Student: Which surface of the target, the S1-like domain-containing protein from Cytomitobacter, does this minibinder cover?

The target is MSSTSIQFYGIVESICAGRIIVLLQEEVKTKTKVKENTRIAASLSGRIKNNKIRITIGDKVRLNVNSDNLQKGIIVFREK

The starting binder is QEEILNYIVDNMFAEYEEGKFDALENILFINGLSVDIVIEKDGTVELAIYEDFDFEDAEYIPMTEEELRERIRELAQ

Structure prediction before any mutation:
Amino acid sequence: MSSTSIQFYGIVESICAGRIIVLLQEEVKTKTKVKENTRIAASLSGRIKNNKIRITIGDKVRLNVNSDNLQKGIIVFREK
Amino acid sequence: QEEILNYIVDNMFAEYEEGKFDALENILFINGLSVDIVIEKDGTVELAIYEDFDFEDAEYIPMTEEELRERIRELAQ
């Protein structure tokens, strides 16, 4: 059974002991704004890790979230 | 189901045609698998499949767009 994948833009708010917290901004496809102060824990995709793309506080990122499991997102892109 | 997945892939290629990203990546969640789809800047399509959120040592396999769509269809069954 498949579940829906939703892609958001967010801002990296904190990185502590390897835990990345992203403040969600808007859904990429619909441009729908996310409610203020909505935070999600995130991990890096294999591609981000393999290409050694650095993620720092304040970076604007794209991340994917499984609609059936809203506990964690996966960062797939960092804006410059 | 399959139609939704194809729609997502269509959108990735449309966004790639806009040309504003070095690479495009999207994660699909199919039957308990995480399916990572990448379109590189040069147009190369790659796919990696994971059972969990642990993407360590990911193997990305290049393929054509047609192969990608067929692989996704197989996974969705």
């Amino acid at each position: 059974m498949s579940s829906t994948s939703i892609q958001f833009y967010g801002i990296v708010e904190s990185i502590c002991a390897g835990r990345i917290i992203v403040l969600l901004q808007e859904e990429v496809k619909t441009k729908t704004k996310v409610k203020e102060n909505t935070r999600i824990a995130a991990s890096l995709s294999g591609r981000i890790k393999n290409n050694k793309i650095r993620i720092t506080i304040g970076d604007k990122v794209r991340l994917n979230v499984n609609s059936d499991n809203l506990q964690k997102g996966i960062i797939v892109f960092r804006e410059k | 189901q399959e139609e939704i997945l194809n729609y997502i892939v269509d959108n990735m290629f449309a966004e790639y045609e806009e040309g504003k990203f070095d690479a495009l990546e999207n994660i699909l969640f199919i039957n308990g698998l995480s399916v990572d789809i990448v379109i590189e800047k040069d147009g190369t399509v790659e796919l990696a499949i994971y059972e969990d959120f642990d993407f360590e040592d990911a193997e990305y396999i290049p393929m054509t767009e047609e192969e990608l769509r067929e692989r996704i269809r197989e996974l969705a069954q």

Tutor: It covers the target's N-terminal segment, strands carrying S5, N64, I74 and F77, and a helix carrying R47. All structures and binding outcomes here are predictions, untested by experiment. Mutated residues are always the binder's, and their partners the target's.

Student: Y7 rests on target K29, and F21 on R62 and F77. What's the likely effect of Y7E with F21Y?

Tutor: Likely no real change, so the starting design remains the current lead. E7 finds no lasting partner, while Y21 keeps the packing and hydrogen-bonds to R62. Tyrosine probably fits because it preserves the ring.

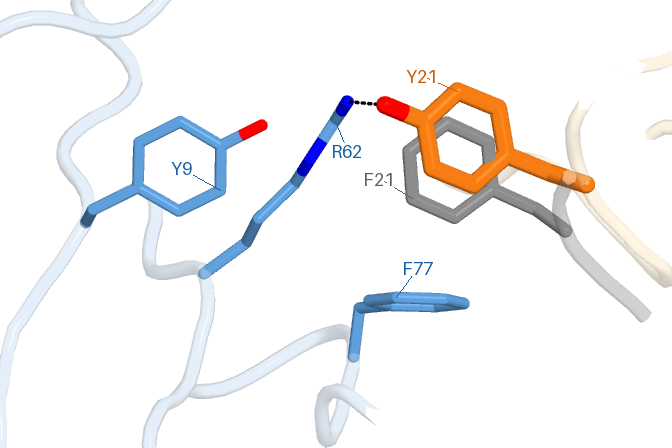
F21Y beside target R62 and F77, with the old side chain gray, the new orange and target residues blue. The close-ups each come from a single predicted structure, whose polar contacts are dashed; the text counts only contacts that most of the models share.

Student: A23 grazes R47 and F77. E25 hydrogen-bonds to Q7 and S45 and lies against R47 and V76. Does the A23S, E25L mutant bind more tightly than the current lead?

Tutor: No; predicted binding is far weaker, with no reliable placement. Leucine cannot replace glutamate's side-chain hydrogen bonding, a plausible cause, though A23S may contribute.

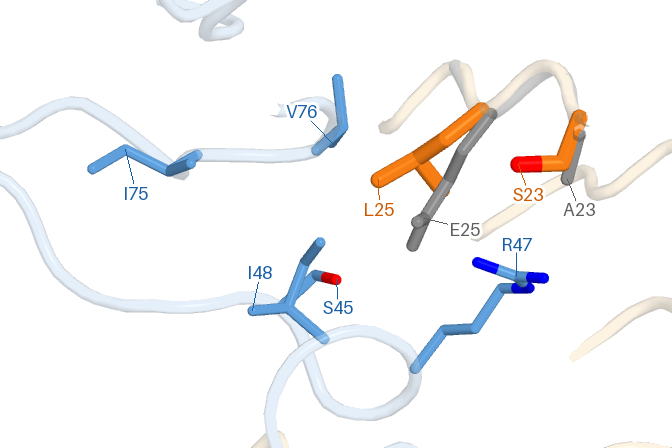
E25L and A23S near target S45, R47 and V76, overlaid on the earlier pose.

Student: E15 forms a salt bridge with R62, beside F21, and D36 skims S45 and R47. Is binding diminished with E15M, F21L and D36E?

Tutor: Yes, greatly diminished in the prediction, and the arrangement is uncertain. Losing both the charge and the ring beside R62 could explain it.

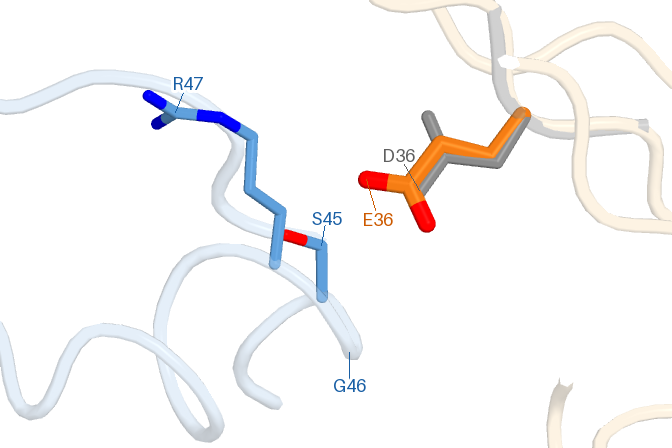
D36E near target S45, G46 and R47, overlaid on the earlier pose.

Student: Would E15D with F21L, at those same two R62 contacts, damage the interface?

Tutor: Yes, binding likely suffers, and no trustworthy pose emerges. Aspartate keeps the charge but may fall short of R62, while leucine lacks a flat face for F77.

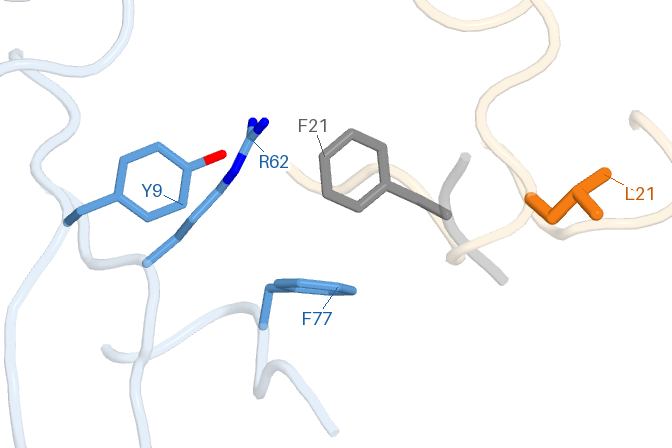
F21L near target R62 and F77, overlaid on the earlier pose.

Student: F29 pairs backbones with S3 and packs against S5, V65, N66 and I74. Does F29L, with Y7N at the K29 contact and F21Y by R62 and F77, weaken or strengthen binding?

Tutor: Neither; predicted binding is steady. L29 lies against S3, T4, S5 and N66, N7 lets go of K29, and Y21 keeps F77. Another hydrophobic side chain seems tolerable at 29.

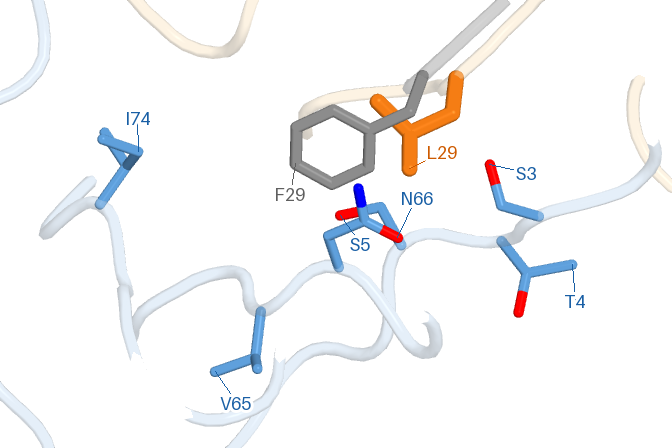
F29L among target S3, S5, N66 and I74.

Student: V9 and S34 have no regular partners, and A23 only brushes R47 and F77. What should V9I, A23G and S34A do?

Tutor: Likely a loss in binding, with no dependable pose. The contacts don't explain it, though glycine may loosen the binder's first strand.

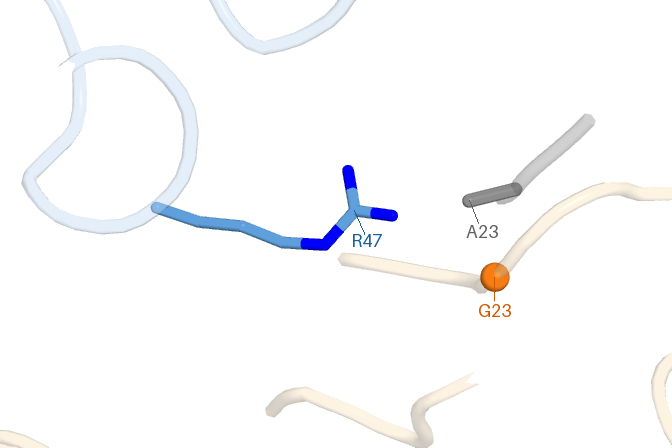
A23G beside target R47.

Student: Q1 grazes S2, F29 covers the patch around V65, and F53 rests on K72 and I74. Do Q1V, F29H and F53I tighten binding?

Tutor: No; modelled binding is weaker and the docking unclear. Polar histidine and smaller isoleucine may both cover the I74 area poorly.

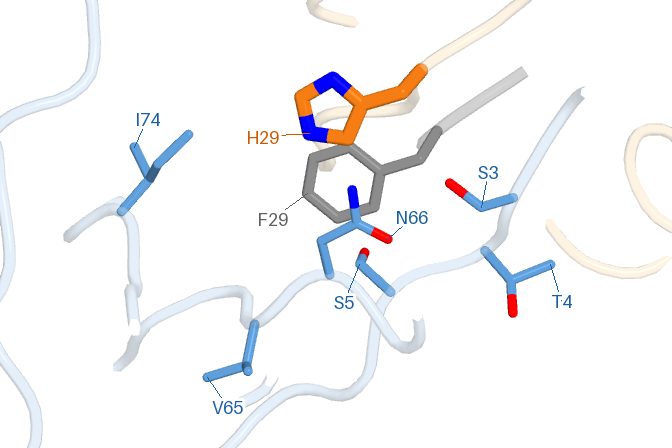
F29H near target S5, V65, N66 and I74.

Student: I4 has no stable contact, N11 hardly reaches K29, and A23 hardly reaches R47 or F77. Do I4R, N11D and A23V diminish binding?

Tutor: No; it is predicted to be enhanced, and this becomes the current lead. D11 forms a salt bridge with K29, V23 packs against R47, and R4 brushes T4. Binder E25 also gains a bridge to R47, while E56 loses one to K49. Charge pairing and fuller packing may both help.

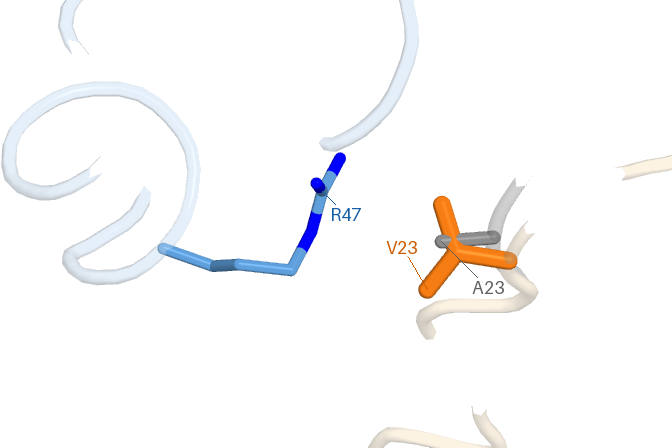
A23V beside target R47.

Student: I27 bonds through its backbone to S5 and N64 and touches I74 and V76. Would I27V, with F21Y at R62 and F77, harm the interface?

Tutor: No, binding likely holds, and the lead stays. V27 gives up V76 but keeps the backbone bonds, which may matter more. Y21 trades its packing for a hydrogen bond to E79.

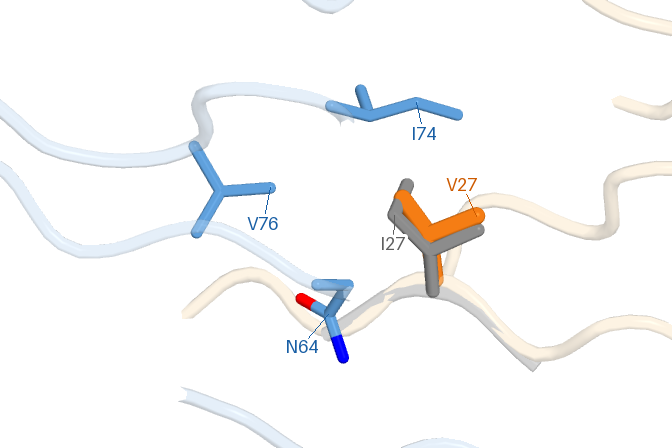
I27V beside target N64, I74 and V76.

Student: N26 hydrogen-bonds to N64, while Y7 and I49 have no firm partners in this lead. Do Y7E, N26K and I49V weaken or strengthen binding?

Tutor: Neither, by prediction, so none is kept. E7 bridges to K29, K26 just grazes Q7 and N64, and V49 stays clear. The new bridge may offset the lost hydrogen bond.

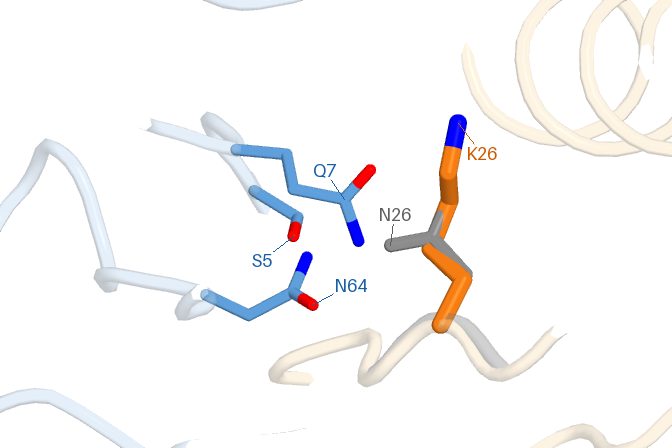
N26K near target S5, Q7 and N64.

Student: What about F21Y, N26Y and F29K, changing the contacts at R62 and F77, at N64, and around V65?

Tutor: Likely a large loss, with no credible pose. F21Y is tolerated elsewhere, so suspicion falls on the bulky Y26 or on putting a charge against the hydrophobic V65 and I74.

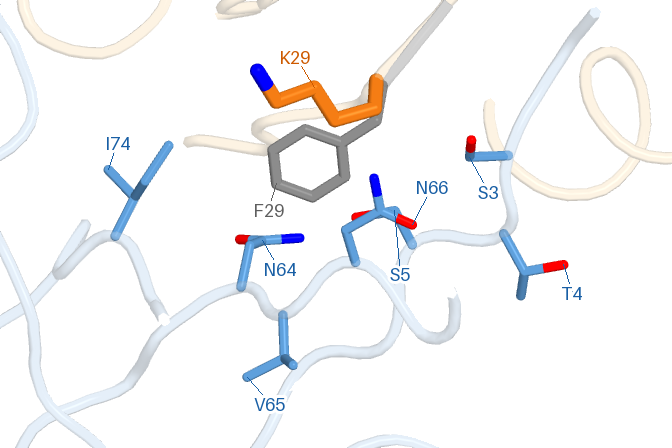
F29K near target V65, N66 and I74, overlaid on the earlier pose.

Student: Again, N26 bonds to N64, and I27 touches N64, I74 and V76. Does N26K with I27V bind more tightly than the current lead?

Tutor: Yes, it is predicted to, and it takes over as lead. K26 merely skims Q7 and N64, and V27 loses V76, but binder F53 and F55 now reach target G73 and G46. Neither mutation helps in its earlier combination, so together they may let the binder settle differently.

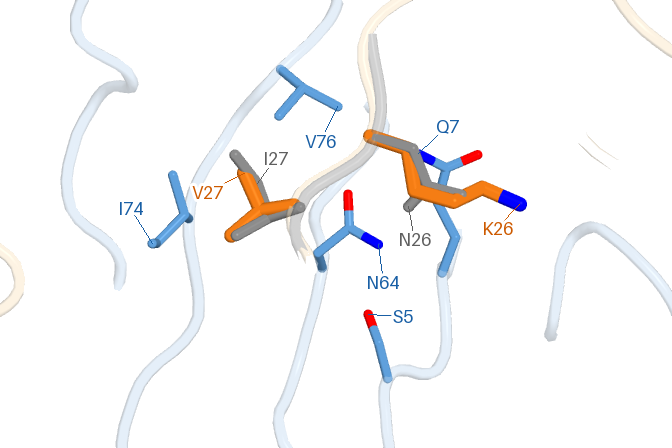
I27V and N26K near target Q7, N64, I74 and V76.

Student: L5 lacks a regular contact, E15 pairs with R62, and F53 covers K72, G73 and I74. Is binding diminished by L5Q, E15W and F53S?

Tutor: Yes, sharply in the model, which cannot place the binder reliably. Removing both a salt bridge and an aromatic contact is probably costly.

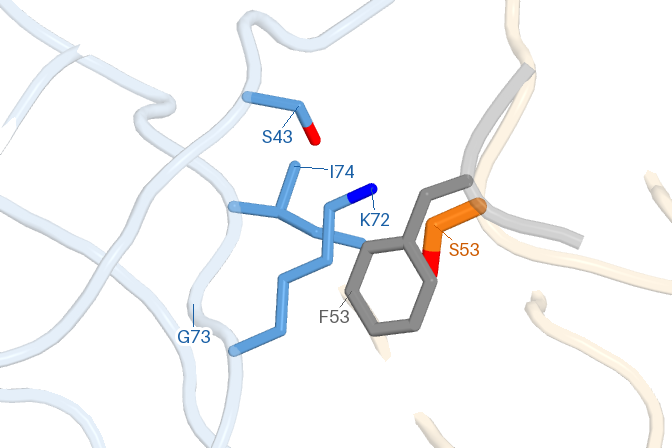
F53S near target K72, G73 and I74.

Student: Besides E15's bridge to R62, S34 grazes I74, and Y60 packs against G46 and R47, hydrogen-bonding to their backbone. Would E15R, S34G and Y60H damage the interface?

Tutor: Yes, binding likely suffers. The binder shifts: R15 has no partner, G34 still grazes I74, and H60 retains only G46 packing. Binder D11 and F21 lose their contacts too. Repulsion between R15 and target R62 may contribute.

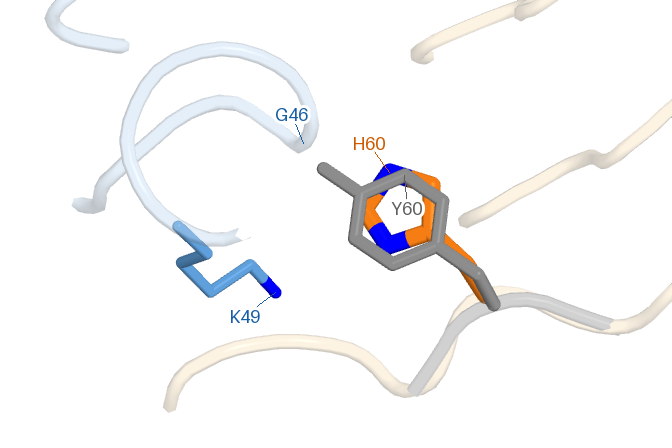
Y60H near target G46 and K49, with the old binder overlaid on the new pose.

Student: N6 and E46 have no lasting target contacts, and S34 scarcely meets I74. Do N6E, S34L and E46K weaken or strengthen binding?

Tutor: They strengthen predicted binding, and all three carry forward. L34 packs against I74 as binder F29 leaves it, and F53 gains a backbone bond to S43. Leucine's hydrophobic contact is the likeliest reason, since E6 and K46 still have no partners, but it isn't tested alone.

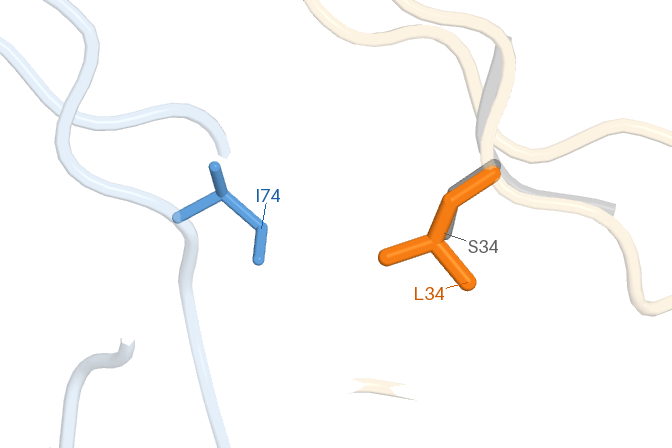
S34L beside target I74.

Student: K26 now rests on Q7, and V27 on N64 and I74. What's the likely effect of reverting them with K26N and V27I?

Tutor: Likely a large loss. N26 regains its N64 bond and I27 regains V76, yet binder Y50 and A58 lose hydrogen bonds to target G46 and N50. Restoring local contacts may unseat the binder from the target's helix.

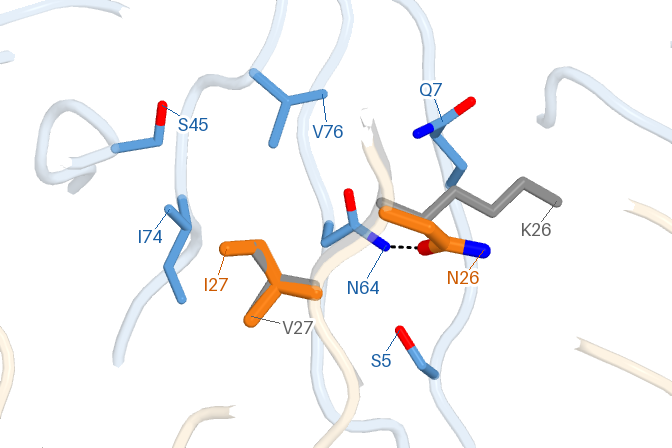
V27I and K26N near target Q7, N64, I74 and V76.

Student: L34 sits against I74, and D36 skims S45, G46 and R47. Do L34M and D36R give tighter binding?

Tutor: No; computed binding is much weaker, and the pose unresolved. Arginine may be repelled by R47, though methionine's part is unknown.

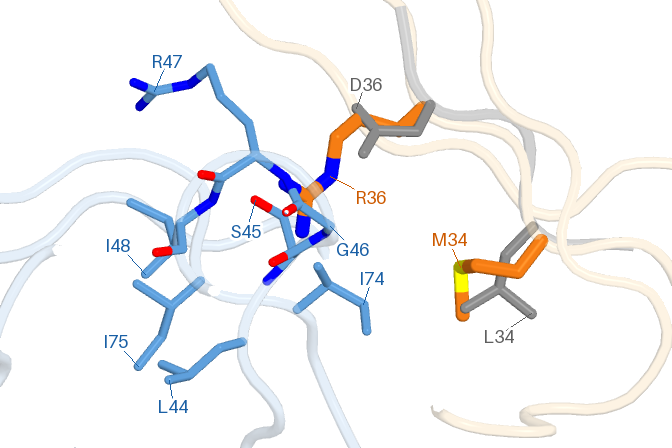
L34M and D36R near target R47 and I74, overlaid on the earlier pose.

Student: E25 holds Q7, S45 and R47, L28 brushes S5, and F29 spans S3 to N66. Is binding diminished with E25R, L28F and F29M?

Tutor: Yes, severely by prediction, with no convincing placement. E25R puts a like charge where R47 has a salt bridge, making it the main suspect.

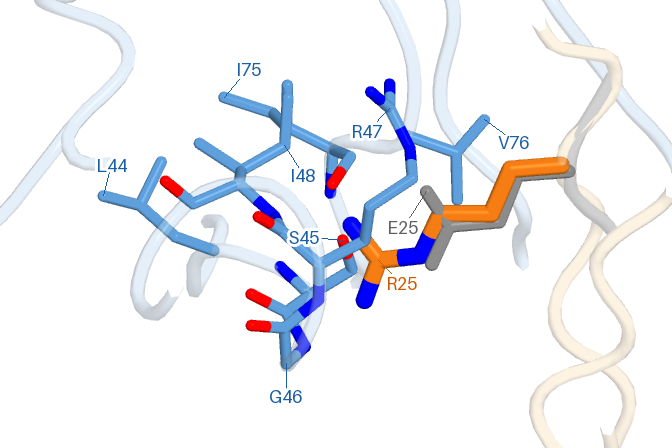
E25R near target S45, R47 and V76, overlaid on the earlier pose.

Student: V23 touches R47, F53 covers S43 and K72 to I74, and Y60 grips G46 and R47. Would V23M, F53D and Y60S hurt the interface?

Tutor: Yes, binding likely suffers badly, and no pose is reliable. Small polar residues probably cannot replace the two rings' packing.

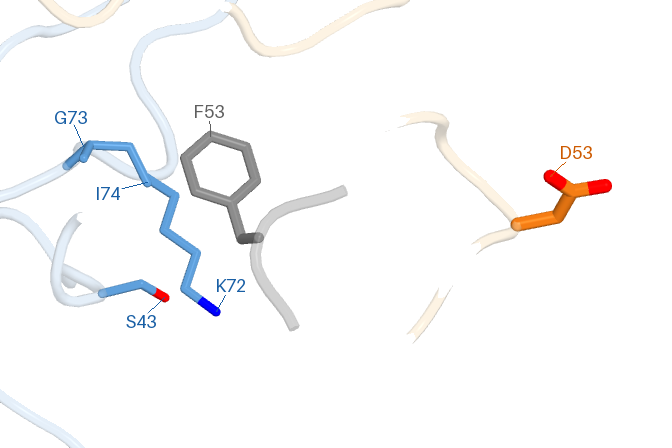
F53D near target S43, K72 and I74, overlaid on the earlier pose.

Student: Which design comes out best?

Tutor: The one carrying I4R, N6E, N11D, A23V, N26K, I27V, S34L and E46K. Its predicted binding is far better than the start's, and its modelled interface is confident.

Its sequence is QEERLEYIVDDMFAEYEEGKFDVLEKVLFINGLLVDIVIEKDGTVKLAIYEDFDFEDAEYIPMTEEELRERIRELAQ

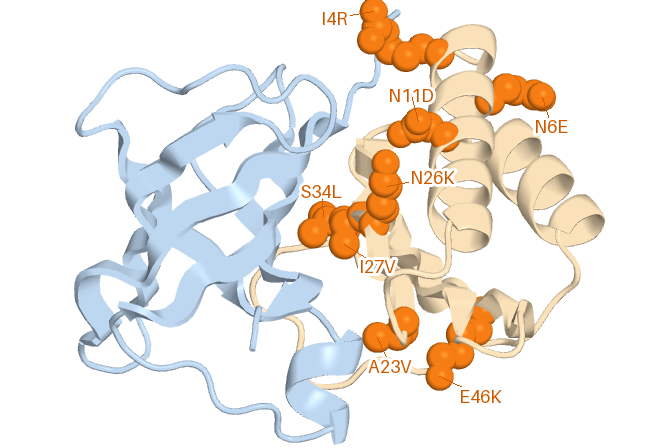
The final complex, with the target pale blue, the binder pale orange and side chains changed from the start as orange spheres.

Student: So what does this target want from a binder?

Tutor: The predictions favor a binder strand whose backbone bonds to target S3, S5, Q7 and N64, with K26 and V27 together. They favor acidic E15 and E25 facing target R62 and R47, and possibly D11 near K29. They also favor hydrophobic cover: V23 on R47, L34 and F53 on I74, phenylalanine or leucine at 29, a ring at 21 by F77, and Y60 against the helix.

They disfavor arginine at binder positions 15, 25 and 36, charge at 29, and small polar replacements for F53 or Y60. Since mutations always come in groups, each single-position preference remains an inference.